# Shaping a nanobody against a pentatricopeptide repeat protein

The target was a pentatricopeptide repeat-containing protein from Paniceae, a tribe of grasses; the sequence used may be only one domain of it.

Target sequence: MPPSLVVEVLTARPPPPPPLALPFFLWAGRQKGFRHCFPAFHALALLLSTAGLPAAADQLPDLMRAHGKPVSHPQLTLLVRLHTAARRPLRAFHALRRFRHEFDFKPEVHVCNRVLGALAAAGHVEDALKLFDEMSEAETQPMQ

The site lay near the target's N-terminus, where a helical stretch bearing L5, E8, V9 and T11 led through a proline-rich loop, A12 to P17, into another bearing L20, P23, F24 and W27. The binder was a 112-residue nanobody with three variable loops, CDR1 to CDR3. Residues are numbered sequentially along each chain, without an antibody numbering scheme.

Starting nanobody: EVQLVESGGGLVQAGGSLRLSCVASGISIRNTFAAWYRQPPGNERDWVATIFGDGTYYADSVKGRFTVSRDNAKNTLYLQMNSLEPEDTATYYCWDSRGRIWGQGTLVTVSS

Predicted starting complex, target first:
Amino acid sequence: MPPSLVVEVLTARPPPPPPLALPFFLWAGRQKGFRHCFPAFHALALLLSTAGLPAAADQLPDLMRAHGKPVSHPQLTLLVRLHTAARRPLRAFHALRRFRHEFDFKPEVHVCNRVLGALAAAGHVEDALKLFDEMSEAETQPMQ
Amino acid sequence: EVQLVESGGGLVQAGGSLRLSCVASGISIRNTFAAWYRQPPGNERDWVATIFGDGTYYADSVKGRFTVSRDNAKNTLYLQMNSLEPEDTATYYCWDSRGRIWGQGTLVTVSS
């Protein structure tokens, strides 16, 4: 099975129906010698988010880890971009916190700032302050 | 040269059956994502059925009436269509992930 098969299916025009995309992705990952790549993650996350299935998109990092692919900056950046573009700042915030706390992963500052802006713009001030405090604790705070 | 050639379409009365075939050449359709789509007159192309691995998947409108299958030895995808209704009237196309191409289509007309 060629490495590009999954990307080719998920980017076809017309694309497969969204309910098929995840079963196909899981089937491909079970094939001997096949390993998913970031382009496949990207194609699936975009398809799921566009189809109104953002909760399924949030589970993709777990599936990639189960197939031997550690979580990565491109994965988090993509999920945050998709959620904020879809006006779902709380999902972007939860994805960021999952990466940080469940995956022991340090988000890049520009990603954190995108989530802060989206939370504040949507009126989620307490969550924005919580994220800001977490960034200050995790970054090099000037100790007086 | 990669080709997908659909056949088996025609005129059938409501309640009837047809079996469509899609013969692939230039590529193997073994272990691929293979699908049937249809385009009703004046409408967009709609997904009908898909086969990959050991699984088959169907649009709600055809579930229980249509069956997709694949014969690897003949490099051929099939669509068995039973209990046909006038709303099934369309040009049916096959598609395979390895070639990323459409066949020319086969017209199915279901009369009342």
């Amino acid at each position: 099975m060629p490495p590009s098969l999954v990307v080719e299916v998920l980017t076809a025009r017309p694309p497969p129906p969204p309910p098929l995309a995840l079963p196909f992705f899981l089937w491909a990952g079970r094939q001997k010698g096949f390993r998913h790549c970031f382009p496949a993650f990207h194609a699936l996350a975009l398809l799921l988010s566009t189809a109104g299935l953002p909760a399924a998109a949030d589970q993709l990092p777990d599936l990639m880890r189960a197939h031997g692919k550690p979580v990565s900056h491109p994965q988090l950046t993509l999920l945050v971009r998709l959620h904020t573009a879809a006006r779902r700042p709380l999902r972007a915030f939860h994805a960021l916190r999952r990466f940080r706390h469940e995956f022991d992963f340090k988000p890049e500052v520009h990603v954190c700032n995108r989530v802060l802006g989206a939370l504040a713009a949507a009126g989620h001030v307490e969550d924005a302050l919580k994220l800001f405090d977490e960034m200050s604790e995790a970054e090099t705070q000037p100790m007086q | 040269e990669v080709q997908l050639v659909e056949s088996g379409g025609g005129l059938v009365q409501a309640g009837g059956s047809l079996r469509l075939s899609c013969v692939a050449s230039g590529i193997s359709i073994r272990n691929t994502f293979a699908a049937w789509y249809r385009q009703p007159p004046g409408n967009e192309r709609d997904w009908v059925a898909t086969i990959f691995g050991d699984g088959t998947y169907y649009a709600d409108s055809v579930k229980g009436r249509f069956t997709v299958s694949r014969d690897n030895a003949k490099n051929t995808l099939y669509l068995q269509m039973n209990s046909l209704e006038p709303e099934d009237t369309a040009t049916y196309y096959c598609w395979d992930s390895r070639g990323r191409i459409w066949g020319q289509g086969t017209l199915v007309t279901v009369s009342s």

Every structure and binding effect here came from a structure prediction model and is at best a reasonable guess, since nothing was measured. A script chose the mutations, and each variant was compared with the baseline, the best design up to that point. Mutations always refer to the nanobody.

## The CDR2 and CDR3 loops

The starting design could not be placed on the target with confidence. The first variant, G53Y+Y57R+R100T, was predicted to bind worse. It added a ring and exchanged another for a positive charge in CDR2, while removing a positive charge from CDR3. Its placement was also uncertain, so no contacts could explain the decline.

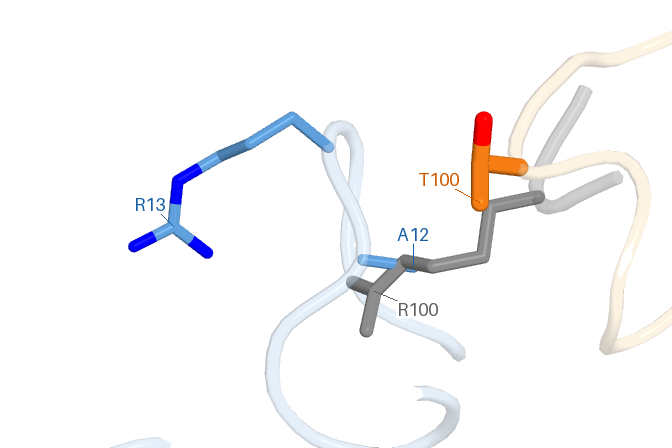
R100T near target A12 and R13, with the old binder laid onto the new pose; in the close-ups, old side chains are gray, new ones orange and target residues blue. Dashes in these pictures mark polar contacts in a single prediction; only those that persist from model to model count as bonds in the text.

T50S+F52A+Y57N was also disfavored by the calculation. All three mutations made CDR2 side chains smaller, and two removed aromatic rings. Less surface was available for packing, but without a reliable pose that explanation remained a guess.

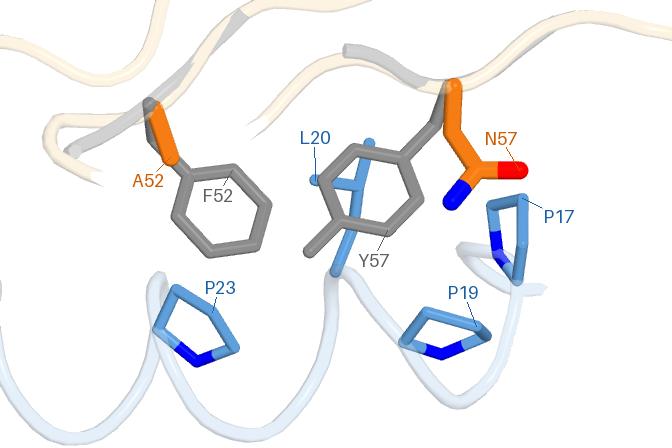
F52A and Y57N near target P17, P19, L20 and P23, with the old binder laid onto the new pose.

With G53W alone, predicted affinity fell. Replacing the CDR2 glycine with the largest side chain still left the nanobody without a dependable position on the target, and the starting design remained the baseline.

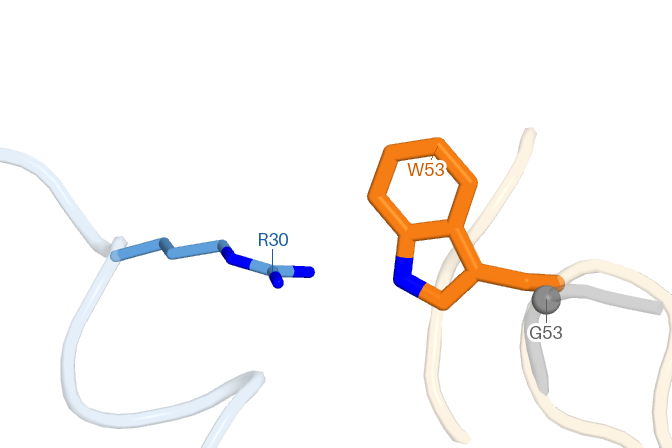
G53W near target R30, with the old binder laid onto the new pose.

S97Y, in CDR3, sent computed binding sharply up. A confident pose emerged, with the new tyrosine lying against target V9, A12, P15 and P16. Aromatic faces pack well on proline rings and small hydrophobic groups, so the tyrosine probably supplied an anchor that serine was too small to provide. This variant became the baseline.

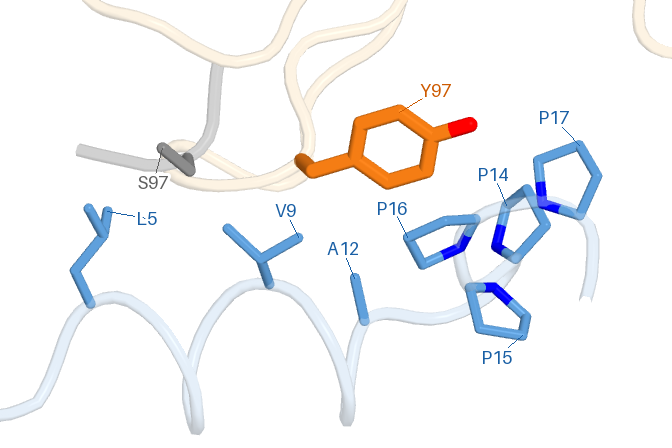
S97Y among target L5, V9, A12 and P14 to P17.

G53W, now added to the Y97 baseline, was computed to be unfavorable. The glycine had only grazed target W27, and the tryptophan found no lasting contact at all. Nanobody F33 gained packing on target L20, but nanobody W47 lost L20 and F52 lost P23. The bulky ring seems to have unsettled its neighbors while contributing nothing itself.

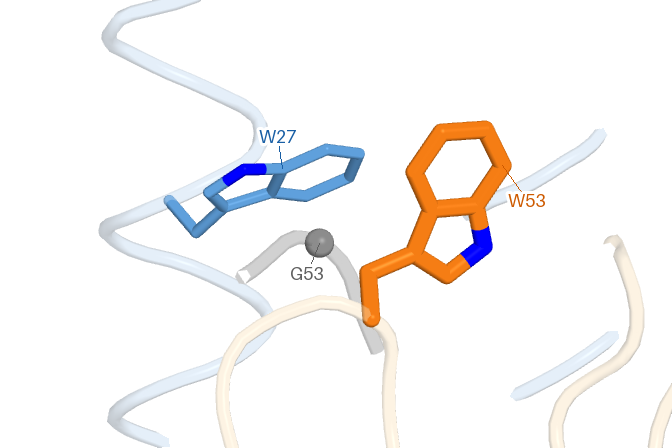
G53W beside target W27.

F33M+F52N+G53W was predicted to bind far worse. In the baseline, F33 of CDR1 had rested on target V9 and F24, and F52 of CDR2 on P23, F24 and W27. With both phenylalanines replaced and the tryptophan added, the model no longer settled on a pose. Lost aromatic packing was a possible cause, though the effects of the three mutations could not be separated.

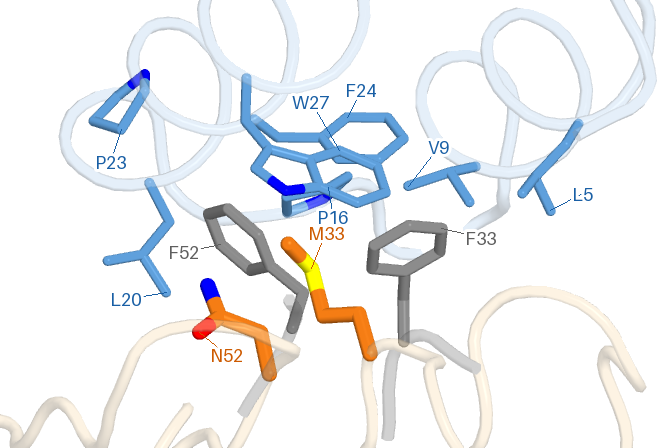
F33M and F52N near target V9, L20, P23, F24 and W27.

## CDR3 beside the target's first helix

Predicted affinity fell steeply with R100L. The nanobody's arginine had hydrogen-bonded to the backbone of target E8 and to T11, while packing on A12. A leucine side chain cannot form hydrogen bonds, and the variant had no trustworthy pose. This suggested that the arginine's polar tip helped hold the nanobody in place.

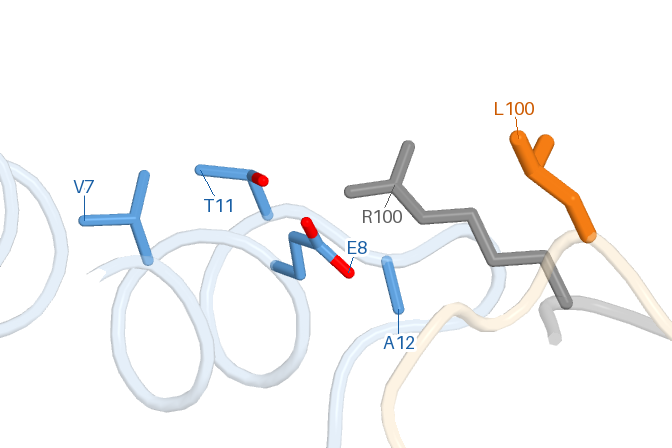
R100L near target V7, E8, T11 and A12.

R100D was disfavored as well. The nanobody adopted a different pose, in which the aspartate made no consistent contact with the target. Aspartate is short and negatively charged, and it normally accepts hydrogen bonds, so it was probably a poor substitute for a donor reaching toward a backbone carbonyl.

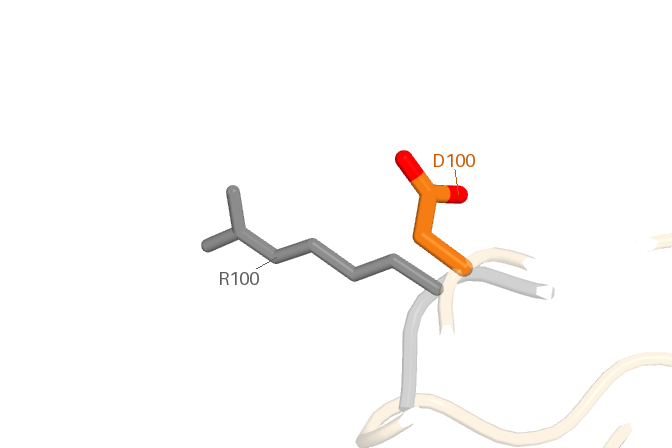
R100D, with the old binder laid onto the new pose and no target residue close enough to be drawn.

R100I was computed to be strongly unfavorable. The isoleucine kept none of the arginine's contacts, and the effects spread along CDR3. Nanobody Y97 gained target L5 and E8 but lost P15, while nanobody W95 lost its packing on R13 and its hydrogen bond to the P14 backbone. Position 100 therefore appeared to help align CDR3 with the proline-rich loop, and R100 stayed in the baseline.

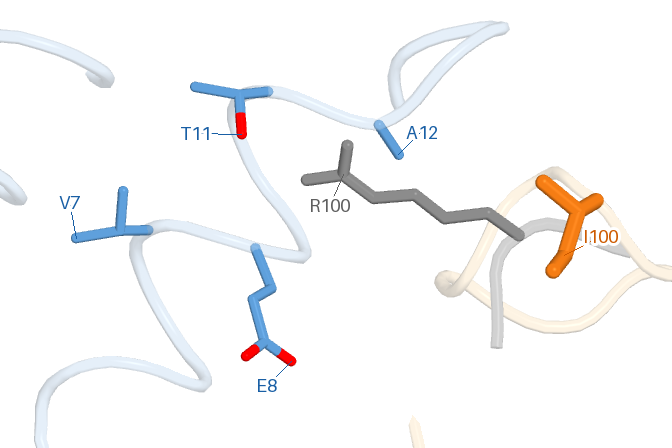
R100I near target V7, E8, T11 and A12.

## CDR1, CDR2 and the target's second helix

A34V, in CDR1, was favored by the calculation. Neither alanine nor valine made steady contact with the target, yet nanobody F52 and Y97 both gained packing on target L20. The larger, branched side chain may have adjusted the nanobody's own packing and so repositioned the residues that did touch the target. A34V joined S97Y in the baseline.

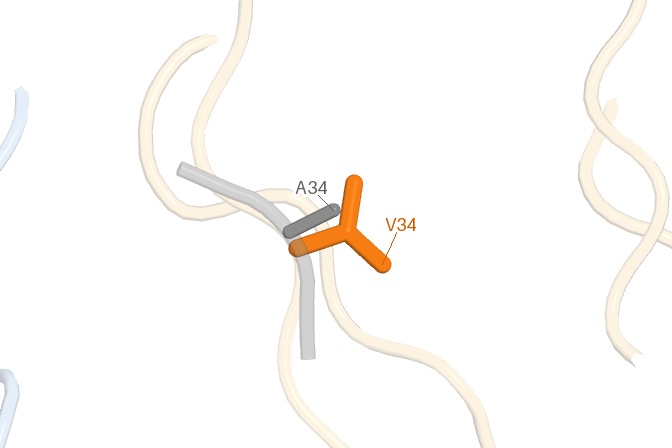
A34V, with no target residue close enough to be drawn.

F33M+F52N+G53W, repeated on this baseline, was predicted to bind better. M33 kept the contacts of F33 with target V9, L20 and F24. Whereas F52 had covered L20, P23, F24 and W27, N52 only brushed L20 and F24. In place of the glycine's glancing contact with W27, however, W53 packed on L5, F24 and W27, and the neighboring nanobody D54 also came to rest on W27.

In effect, the aromatic contact with the second helix moved from position 52 to 53. The same mutations had been strongly disfavored without V34, so their predicted benefit depended on that residue, although the contacts did not reveal why. All three were carried forward together.

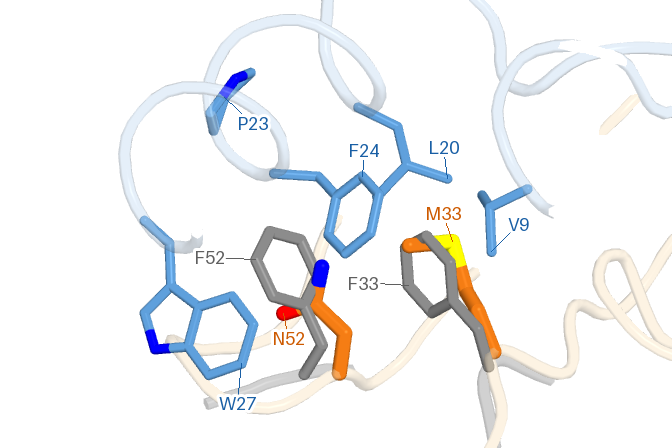
F33M and F52N beside target V9, L20, P23, F24 and W27.

## Positions across the binding face

The reversion Y97S drove computed binding far down. The tyrosine had spanned target V9, A12, P15, P16 and L20, whereas the serine touched only T11, in an altered pose. Even with the changes in CDR1 and CDR2, the interface apparently still relied on this ring.

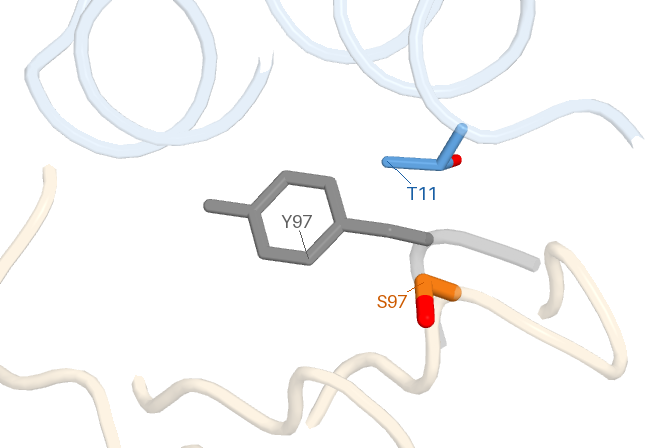
Y97S near target T11, with the old binder laid onto the new pose.

R100K left predicted affinity essentially unchanged. Lysine preserved the hydrogen bond to the backbone of target E8 and the packing on A12, but lost the bond to T11, which thus seemed dispensable. Taken with the leucine, aspartate and isoleucine variants, this pointed to a need for a long, positively charged hydrogen-bond donor. The baseline kept its arginine.

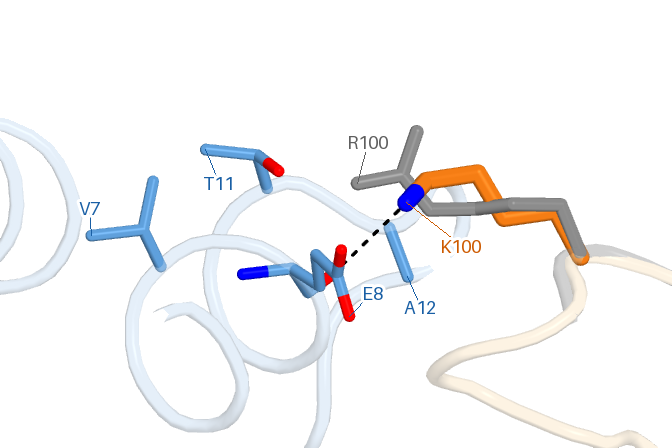
R100K near target V7, E8, T11 and A12.

W53S was heavily disfavored by the calculation. The tryptophan's packing on target L5, F24 and W27 was removed, and the pose became uncertain. Glycine had been tolerated here while F52 was present, but with N52 next door, a small residue probably left too little to cover this hydrophobic patch.

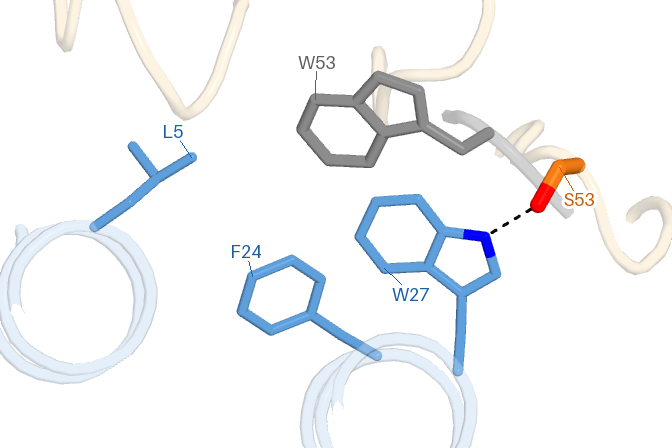
W53S near target L5, F24 and W27.

N31D+W95M+Y97H was predicted to bind worse. The pose changed, and in CDR1 the faint contact of N31 with target L5 disappeared. In CDR3, W95 had packed on R13 and P14 and hydrogen-bonded to the P14 backbone, whereas M95 only skimmed S4 and E8. H97 lay on V7, away from the tyrosine's former partners. Both CDR3 positions had left the proline-rich loop, but no single mutation could be assigned the blame.

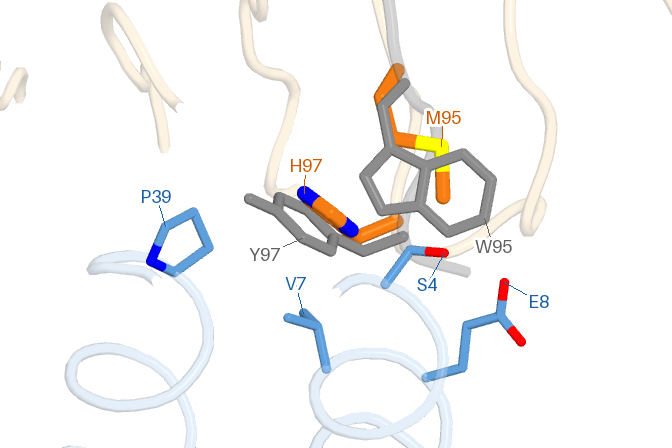
Y97H and W95M near target S4, V7, E8 and P39, with the old binder laid onto the new pose.

With W53N, predicted affinity fell a long way. As with serine, no reliable pose remained once the ring was taken off target L5, F24 and W27. Asparagine is larger than serine but still polar, which supported the inference that this baseline needed a broad hydrophobic surface at position 53.

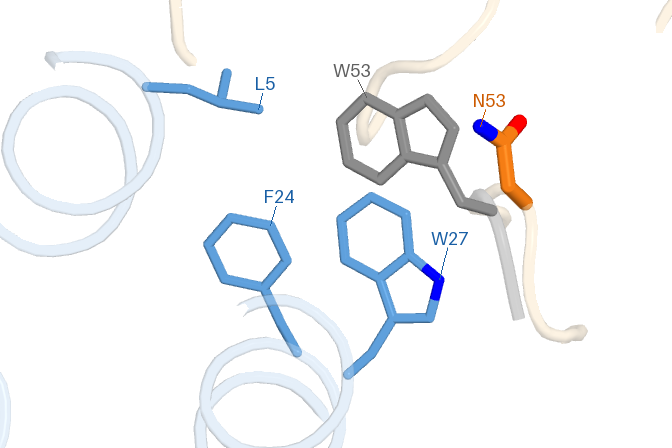
W53N near target L5, F24 and W27, with the variant laid onto the earlier design's pose.

T50I+Y97R+R100T was computed to be highly unfavorable. The nanobody took up another pose, and CDR2 position 50 exchanged target L20 for F38, P39 and H42. R97 gave up the tyrosine's contacts, instead hydrogen-bonding to the T11 backbone and packing on T11 and R13, close to the like charge of R13. T100 lost the arginine's hydrogen bonds and scarcely reached E8. Removing the ring at 97 and the long donor at 100 probably both contributed, possibly along with charge repulsion.

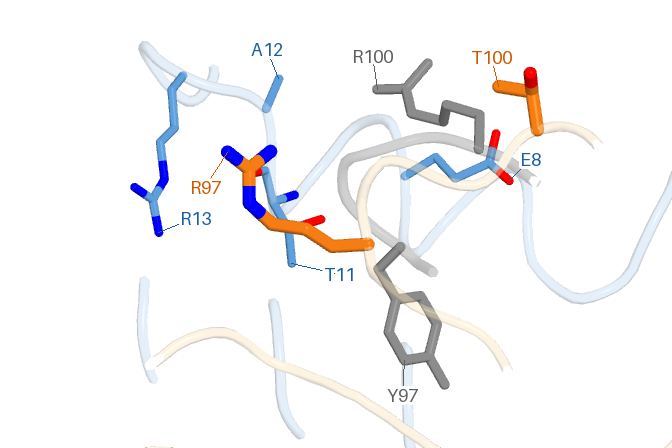
Y97R and R100T near target E8, T11, A12 and R13, with the old binder laid onto the new pose.

## The resulting interface

The best design overall carried F33M+A34V+F52N+G53W+S97Y. It had a confidently modelled interface and was predicted to bind far better than the starting nanobody.

Final nanobody: EVQLVESGGGLVQAGGSLRLSCVASGISIRNTMVAWYRQPPGNERDWVATINWDGTYYADSVKGRFTVSRDNAKNTLYLQMNSLEPEDTATYYCWDYRGRIWGQGTLVTVSS

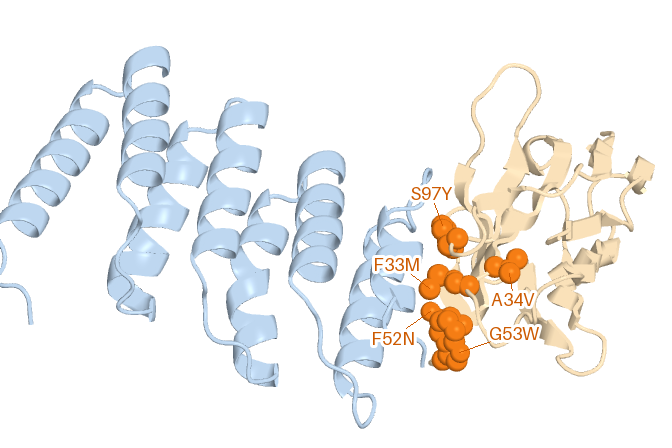
The whole final complex, with the target pale blue, the binder pale orange and side chains that differ from the start as orange spheres.

The predictions favored aromatic packing on two parts of this target. Nanobody Y97 covered the surface formed by target V9, A12, P15, P16 and L20, while nanobody W53 covered L5, F24 and W27. Both depended on a large ring in the final design. The tryptophan was favored only in the company of M33, V34 and N52, so these are best kept as a set, with M33 providing hydrophobic contact to target V9, L20 and F24.

At the target's first helix, the predictions favored arginine or lysine at nanobody position 100, reaching the E8 backbone. Other modelled contacts were never tested singly. Nanobody R98 formed a salt bridge with target E8, and nanobody W95, Y37 and W102 packed on target P14, with W95 also bonding to its backbone. Nanobody W47, T50 and Y57 gathered around target L20.

The calculations argued against serine at 97, small polar residues at 53 once F52 was gone, and aliphatic or acidic residues at 100. They also disfavored adding W53 alone beside F52. What they favored was broad rings on the target's proline and aromatic surfaces, with neighbors that accommodate them, and a long, positively charged donor beside E8.